# Reading a Two-Helix Interface on an Acidic, Greasy Surface

## The surface being covered

The binder covers a helical surface of the target that mixes three kinds of chemistry: many acidic side chains, a greasy strip, and a cluster of aromatic rings. The target is an Immunity protein 30 domain-containing protein from Bacteria, and the sequence shown may be one domain of it. Every structure and every verdict below is calculated; nothing here has been measured at the bench.

Target sequence: MKIEEEYQKIIDYCEQLDYSDLEAVFEYADKKVFGHSSELALIIMINCAIKQPKWLDDIMEHTELLLYYEGNKSIYDYILSKYKTITDKDVLCLLDEFLKILEKKYSKVNVKLERD

Starting binder, 71 residues: SERSRRLLIESVARYLESLIAKGELEKAVDVAEWIAEKLFPELRSVAERAIREGKEPREFAEEFIRALRAL

Co-folded model of the target and the binder:
Amino acid sequence: MKIEEEYQKIIDYCEQLDYSDLEAVFEYADKKVFGHSSELALIIMINCAIKQPKWLDDIMEHTELLLYYEGNKSIYDYILSKYKTITDKDVLCLLDEFLKILEKKYSKVNVKLERD
Amino acid sequence: SERSRRLLIESVARYLESLIAKGELEKAVDVAEWIAEKLFPELRSVAERAIREGKEPREFAEEFIRALRAL
Repeated sequence: MKIEEEYQKIIDYCEQLDYSDLEAVFEYADKKVFGHSSELALIIMINCAIKQPKWLDDIMEHTELLLYYEGNKSIYDYILSKYKTITDKDVLCLLDEFLKILEKKYSKVNVKLERD
Repeated sequence: SERSRRLLIESVARYLESLIAKGELEKAVDVAEWIAEKLFPELRSVAERAIREGKEPREFAEEFIRALRAL
């Protein structure tokens, strides 16, 4: 499907970015919010967490609001796919918190989110 | 850092402004309350006062943004 293909292109693009400068990443993700792609911004922040685990507190702080208000099933499935492959305990803890935020949001509207 | 905090403040303020611009005023109020509860507790008094005074959603959100940027 064209939609799935475009989503995978967004994922591939985000996974190839340079995450070495935290503030540059935050500013770039913020620009994507105002460029009409909250989903792109969220994928960027998830990749930042995976690739820069020493900054996880800052990443949580900069992601939590957008994740709650603009997160969706596609973002949930993306986080879950990464959660299953990550071994860093601190990154797993943060990704678990992201999943919990979305699960709480969707429980209020009776949308079932499953982790297996 | 102070720069990271300033970036966060501006990011969430601009997000609130975008909601107002789109006419999503009830969502803007919900987001402001989230910010006061989760990110900037020093703004709880601003949110509680606006609720107590029965401010219209647009006025609430605009006052909250001003308080947020004044941090």

On the target, Glu23, Glu27, Asp30, Glu61, Glu64 and Glu70 supply negative charge, while Phe34, Leu65 and Tyr69 offer greasy or aromatic surface. The binder meets them with helices 1 and 2. Each candidate below is compared with the running best, which at first is the starting binder.

## Helix 2 and the far end of helix 1

Problem: What happens with serine in place of Asp30, tyrosine in place of Trp34 (both helix 2) and serine in place of Arg58 (helix 4)?

Solution: The candidate performs on a par with the running best in silico, which stays. Binder Asp30 makes a backbone hydrogen bond to target Tyr69; Ser30 keeps it and adds a side-chain one. Trp34 packs on Glu64, Leu65 and Tyr69, whereas Tyr34 loses Glu64. Position 58 has no steady contact either way. Small gains and losses may simply cancel.

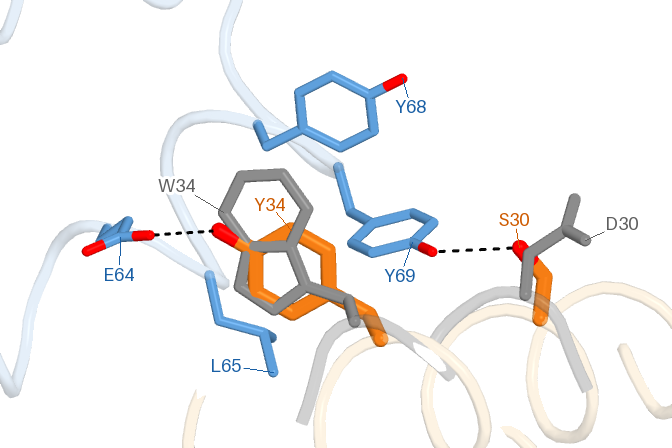
Tyrosine in place of Trp34 and serine in place of Asp30, near target Glu64, Leu65, Tyr68 and Tyr69, with the old side chains gray, the new ones orange and the target's residues blue. Each close-up shows one of several predicted models, with close polar atoms joined by dashes; the text follows the consensus of the predictions, so the two can differ.

Problem: What do methionine in place of Arg14 (helix 1) and aspartate in place of Lys38 (helix 2) do?

Solution: The candidate is expected to be a much weaker binder, so the running best stays. Arg14 rests on target Phe34, and Lys38 only grazes Glu64. With both mutations, the model offers no dependable placement, so the contacts cannot explain the loss or divide it between the two.

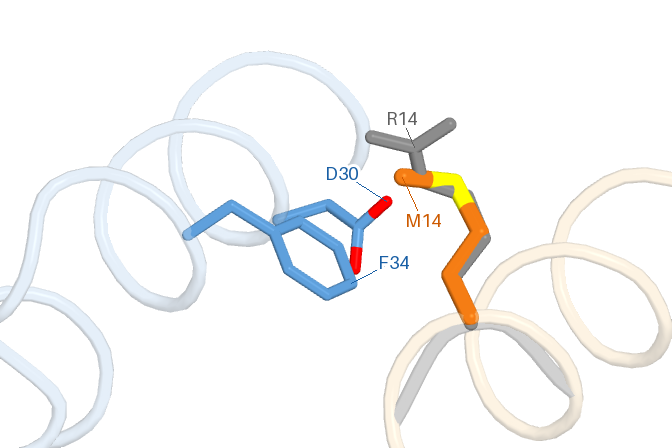
Methionine in place of Arg14, laid onto the earlier design's pose, near target Asp30 and Phe34.

Problem: Can methionine stand in place of Ile35, on helix 2?

Solution: This mutation is predicted to destabilize the complex severely, and the running best is kept. Both side chains pack on target Leu65, so the local contact survives. Elsewhere, Arg14 loses Phe34 and Tyr15 loses Tyr69, while Leu39 gains Glu61. Methionine's longer, more flexible chain may fit less well here, though the contacts only hint at it.

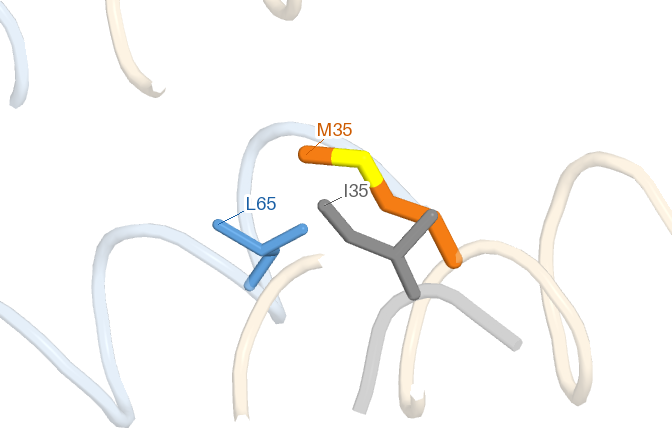
Methionine in place of Ile35, near target Leu65.

## The inner face of helix 1

Problem: What do methionine in place of Leu7 and tyrosine in place of Ser11 bring?

Solution: The pair outperforms the running best in silico and replaces it. Met7 keeps Leu7's contacts with target Glu23 and Glu27 and adds Phe26. Ser11 has a hydrogen bond to Asp30; Tyr11 gives that up and packs on Asp30, Val33 and Phe34. A large aromatic ring probably covers this greasy patch better than a small polar serine, but the mutations are not tested separately. Some contacts from Tyr15, Lys27 and Val31 are lost.

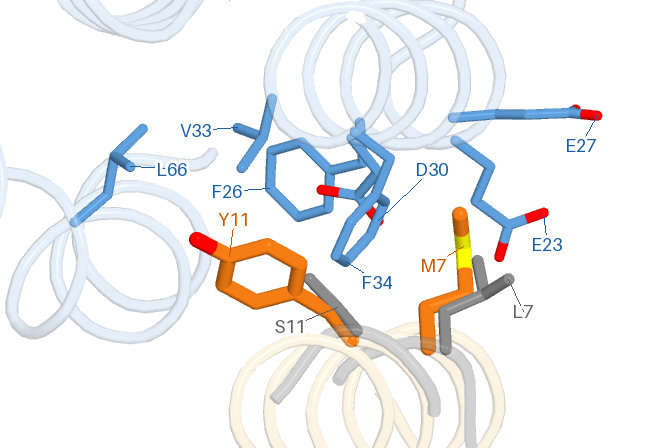
Methionine in place of Leu7 and tyrosine in place of Ser11, near target Glu23, Phe26, Glu27, Asp30, Val33, Phe34 and Leu66.

Problem: What follows from lysine in place of Arg3, phenylalanine in place of Tyr11 and tyrosine in place of Val12?

Solution: The trio is expected to reduce affinity sharply, and the running best stands. Yet Lys3 keeps the salt bridge to target Glu23, and Phe11 keeps all of Tyr11's contacts. Tyr12 still packs on Leu65 and gains a hydrogen bond to the backbone of Glu61. Tyrosine is much bulkier than valine, so crowding at 12 is possible, but three mutations together leave the cause open.

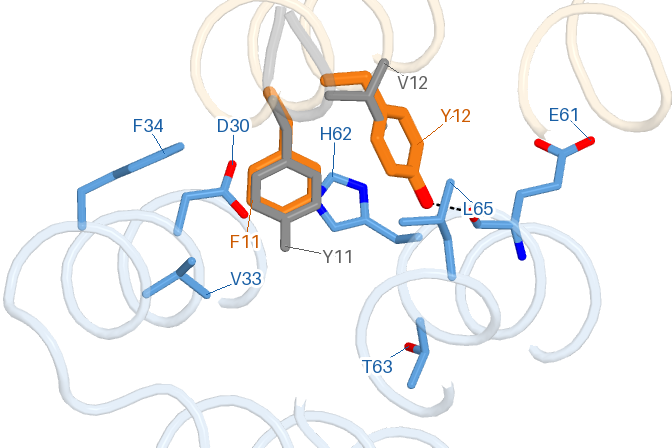
Phenylalanine in place of Tyr11 and tyrosine in place of Val12, near target Asp30, Val33, Phe34, Glu61, His62, Thr63 and Leu65.

Problem: How does the complex respond to asparagine in place of Arg3 and isoleucine in place of Tyr15?

Solution: The candidate underperforms the running best by a wide margin in silico and is set aside. Arg3 has a salt bridge to target Glu23; Tyr15 packs on Val33 and Leu65 and hydrogen-bonds to Glu70. No trustworthy pose remains for the variant. Asparagine lacks the charge and isoleucine the hydroxyl, so either loss may matter.

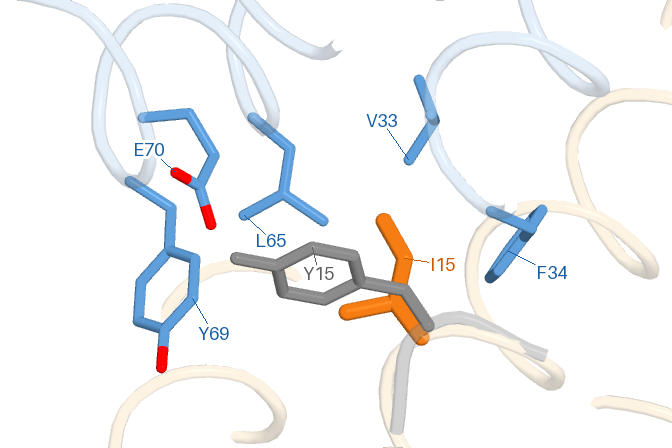
Isoleucine in place of Tyr15, near target Val33, Phe34, Leu65, Tyr69 and Glu70.

Problem: What does phenylalanine in place of Tyr11 do on its own?

Solution: It is expected to enhance affinity, and it becomes the running best. Both rings pack on target Asp30, Val33 and Phe34, so the contacts barely separate them. Tyr11's hydroxyl shows no hydrogen bond to the target, so removing a polar group from a greasy patch may be what helps.

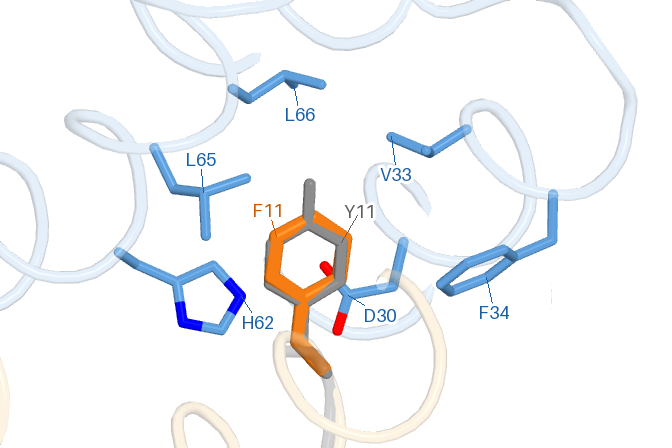
Phenylalanine in place of Tyr11, near target Asp30, Val33, Phe34, His62, Leu65 and Leu66.

## The start of helix 1 and its neighbors

Problem: What is the effect of lysine in place of Arg3 and isoleucine in place of Ala32, on helix 2?

Solution: Predicted affinity is essentially unchanged, so the running best remains. Lys3 still packs on target Glu23, though the salt bridge is absent from this model. Position 32 has no steady target contact before or after. Lys27 gains a salt bridge to Glu70 and Leu39 gains Leu65, while Val12 loses Leu65. Lysine keeps arginine's positive charge, which may be why the swap is tolerated.

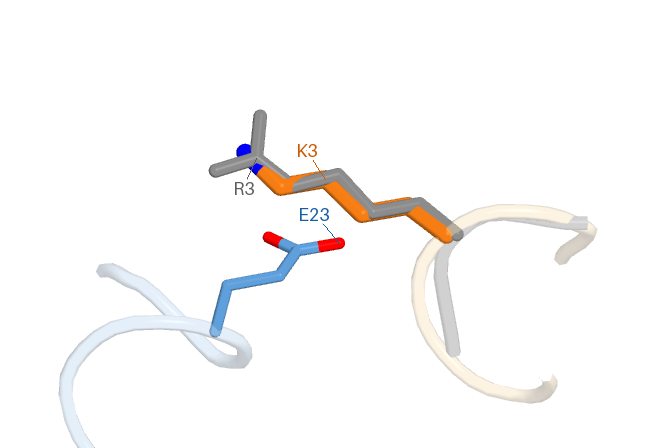
Lysine in place of Arg3, near target Glu23.

Problem: What do tyrosine in place of Val12 and arginine in place of Lys22, both on helix 1, change?

Solution: They are predicted to destabilize the complex strongly, and the running best holds. Tyr12 packs on target Leu65 just as Val12 does, and position 22 has no steady contact in either design. Met7 loses Glu27 and Tyr15 loses Glu70, despite a new Lys27 salt bridge to Glu70. The extra bulk at 12 is a plausible cause, not a proven one.

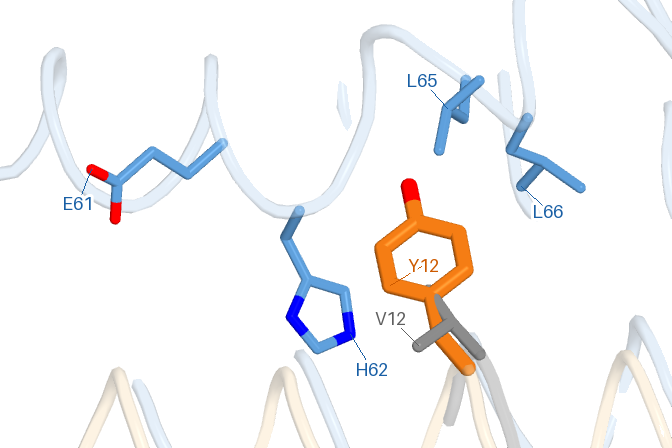
Tyrosine in place of Val12, near target Glu61, His62, Leu65 and Leu66.

Problem: What results from lysine in place of Arg3, arginine in place of Ser4 and tyrosine in place of Val12?

Solution: The candidate is expected to be a far weaker binder, leaving the running best in place. Lys3 keeps its salt bridge to target Glu23. Ser4 makes only fleeting contact, but Arg4 packs on Leu22, Glu23, Trp55 and Asp58 and forms salt bridges with Glu23 and Asp58. Tyr12 retains Leu65. These added contacts do not explain the loss; the bulk of Tyr12 is again a suspect.

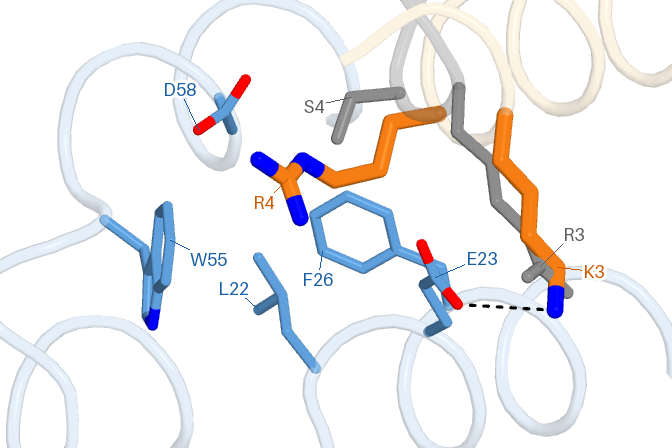
Arginine in place of Ser4 and lysine in place of Arg3, near target Leu22, Glu23, Phe26, Trp55 and Asp58.

Problem: Where do isoleucine in place of Met7 and glutamate in place of Lys27, on helix 2, lead?

Solution: The pair underperforms drastically in silico, and the running best stays. The binder settles in a different pose. Met7 packs on target Glu23, Phe26 and Glu27; Ile7 lands on Leu17 and Asp21. Lys27 lightly touches Tyr69 and Glu70, while Glu27 of the binder only brushes His36. A negative charge near Glu70 may disfavor the original pose, but the mutations cannot be separated.

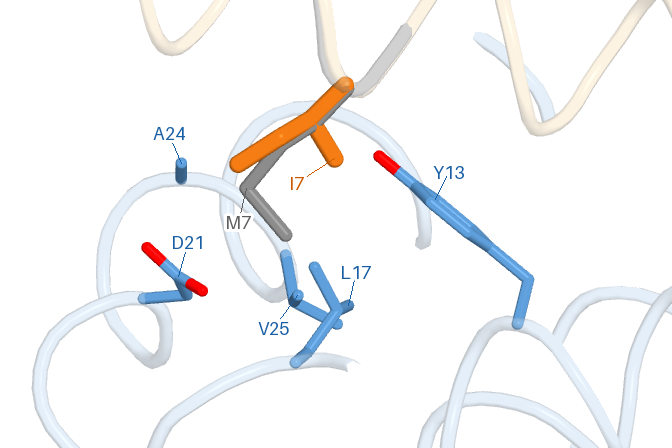
Isoleucine in place of Met7, with the old binder laid onto the new pose, near target Tyr13, Leu17, Asp21, Ala24 and Val25.

## Across both helices

Problem: What do tyrosine in place of Met7, glycine in place of Phe11 and glutamine in place of Trp34 do?

Solution: Together they are expected to reduce affinity greatly, so the running best is unchanged. Tyr7 keeps only target Glu23. Gly11 scarcely reaches Asp30, losing Val33 and Phe34. Trp34 packs on Glu64, Leu65, Tyr68 and Tyr69, but Gln34 keeps only Tyr69. Losing two large aromatic side chains likely strips away greasy contact, though no single mutation can be blamed.

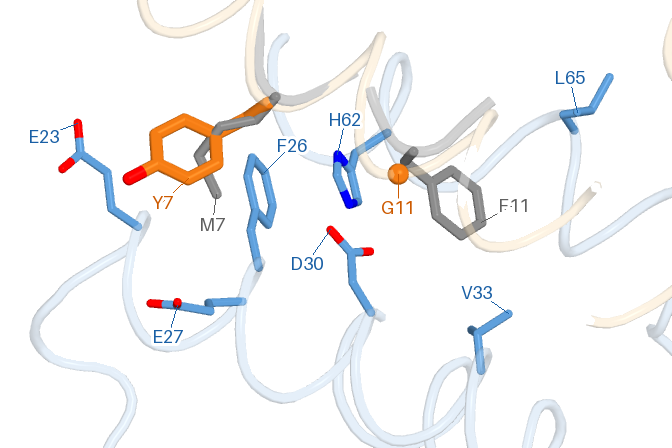
Tyrosine in place of Met7 and glycine in place of Phe11, near target Glu23, Phe26, Glu27, Asp30, Val33, His62 and Leu65.

Problem: What do lysine in place of Arg3, arginine in place of Ser4 and tyrosine in place of Lys38 add up to?

Solution: The trio is predicted to stabilize the complex and becomes the running best. Lys3 keeps its salt bridge to target Glu23, and Arg4 forms salt bridges with Glu23 and Asp58. Lys38 sits near the like-charged Lys104; Tyr38 hydrogen-bonds to it instead. Leu39 also gains Glu64 and Leu65. Better-matched charge is a likely reason, shared among the mutations.

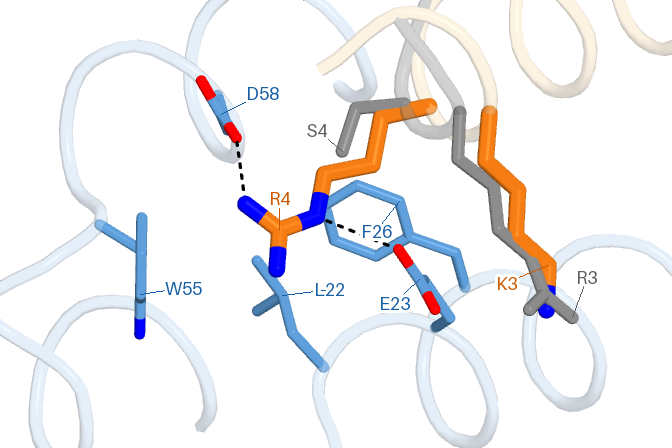
Arginine in place of Ser4 and lysine in place of Arg3, near target Leu22, Glu23, Phe26, Trp55 and Asp58.

## Helix 1 revisited, then the edge of helix 2

Problem: Does lysine in place of Arg14 matter?

Solution: Hardly: the candidate ranks level with the running best in silico, which is retained. Both side chains pack on target Phe34, and both are long and positively charged, which probably makes them interchangeable.

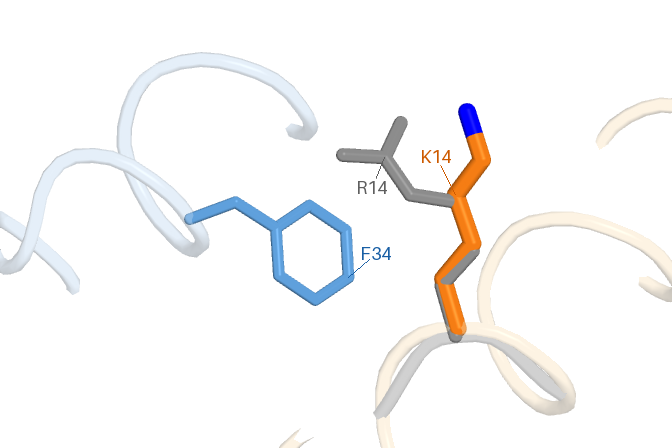
Lysine in place of Arg14, near target Phe34.

Problem: How does glutamate fare in place of Leu8?

Solution: It is expected to make a far weaker binder, and the running best stays. Leu8 packs on target Glu61 and His62. Glu8 hydrogen-bonds to His62 but loses Glu61, and Arg4's salt bridge to Glu23 disappears. Placing a negative charge on this acidic surface probably costs more than the new hydrogen bond returns.

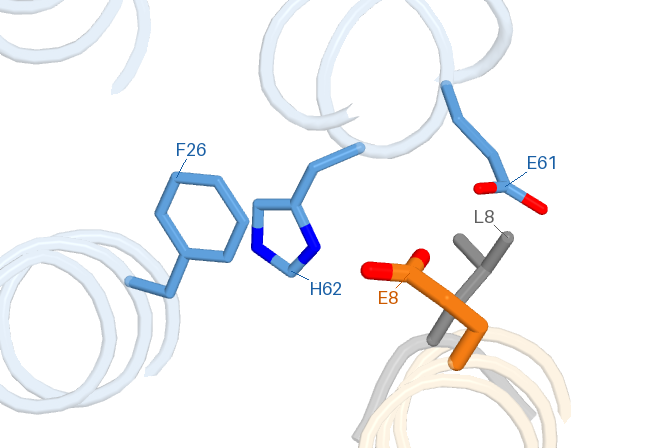
Glutamate in place of Leu8, near target Phe26, Glu61 and His62.

Problem: What does leucine do in place of Met7?

Solution: It is predicted to leave the complex about as stable as before, so the running best is kept. Leu7 holds target Glu23 and Glu27 but lets go of Phe26. Lys3 loses its salt bridge to Glu23, while Asp30 of the binder gains packing on Tyr69. The two side chains are similarly greasy, which may explain the tie.

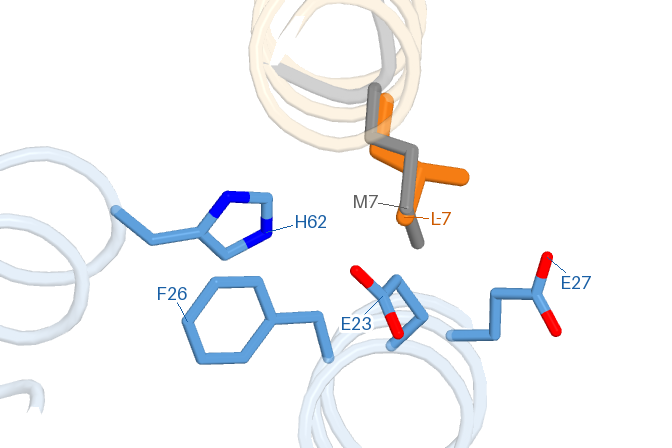
Leucine in place of Met7, near target Glu23, Phe26, Glu27 and His62.

Problem: What do methionine in place of Trp34, lysine in place of Ile35 and arginine in place of Leu39 do to helix 2?

Solution: The candidate is expected to be a weaker binder, and the running best stays. Met34 keeps target Tyr68 and Tyr69 but loses Glu64 and Leu65. Lys35 and Arg39 each gain a salt bridge to Glu64, yet Arg39 loses Leu65. Tyr38's hydrogen bond to Lys104 also vanishes. The new charge pairs may not repay the lost greasy and aromatic contact.

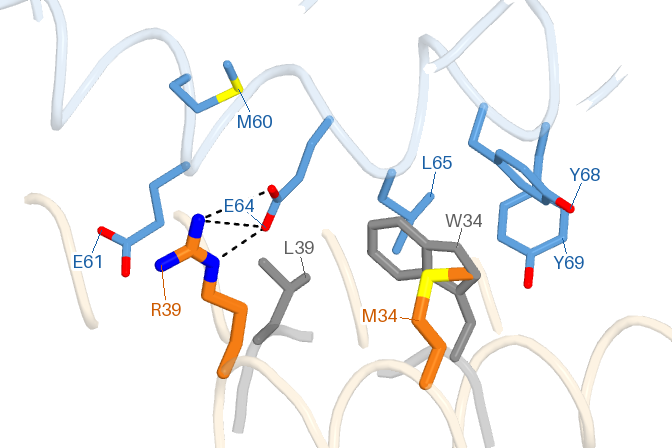
Methionine in place of Trp34 and arginine in place of Leu39, near target Met60, Glu61, Glu64, Leu65, Tyr68 and Tyr69.

## The complete interface

The overall best is the candidate that introduces Lys3, Arg4 and Tyr38, on top of the earlier Met7 and Phe11. It is predicted to be a far stronger binder than the starting design.

Final binder sequence: SEKRRRMLIEFVARYLESLIAKGELEKAVDVAEWIAEYLFPELRSVAERAIREGKEPREFAEEFIRALRAL

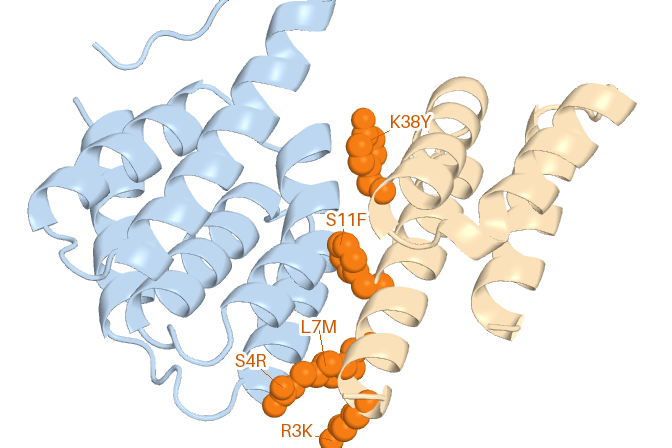
The whole final complex, with the target pale blue, the binder pale orange and the side chains that differ from the start shown as orange spheres.

## What this target wants from a binder

The predictions favor a greasy and aromatic center framed by positive charge. At position 11, facing target Val33 and Phe34, they favor phenylalanine, which beats tyrosine in a direct swap. Position 7 accepts methionine or leucine equally. Position 8 wants leucine; glutamate alone is heavily penalized. Position 12 is best left as valine, since every set containing tyrosine there loses badly, although tyrosine is never tried alone.

On helix 2, Ile35 should stay, because methionine alone costs a great deal. Trp34 and Leu39 cover Leu65 and its neighbors; polar or slimmer replacements appear in losing sets, though tyrosine at 34 is tolerated in one mixture. Tyr15 also looks valuable, but its only replacement comes with another mutation.

Around the rim, positive side chains suit the acidic target: lysine or arginine at 3 and 14, and probably arginine at 4. Near Lys104, tyrosine at 38 looks preferable to lysine, with the credit shared. Above all, the predictions advise against adding negative charge beside the target's glutamates, or trading greasy contact for new salt bridges.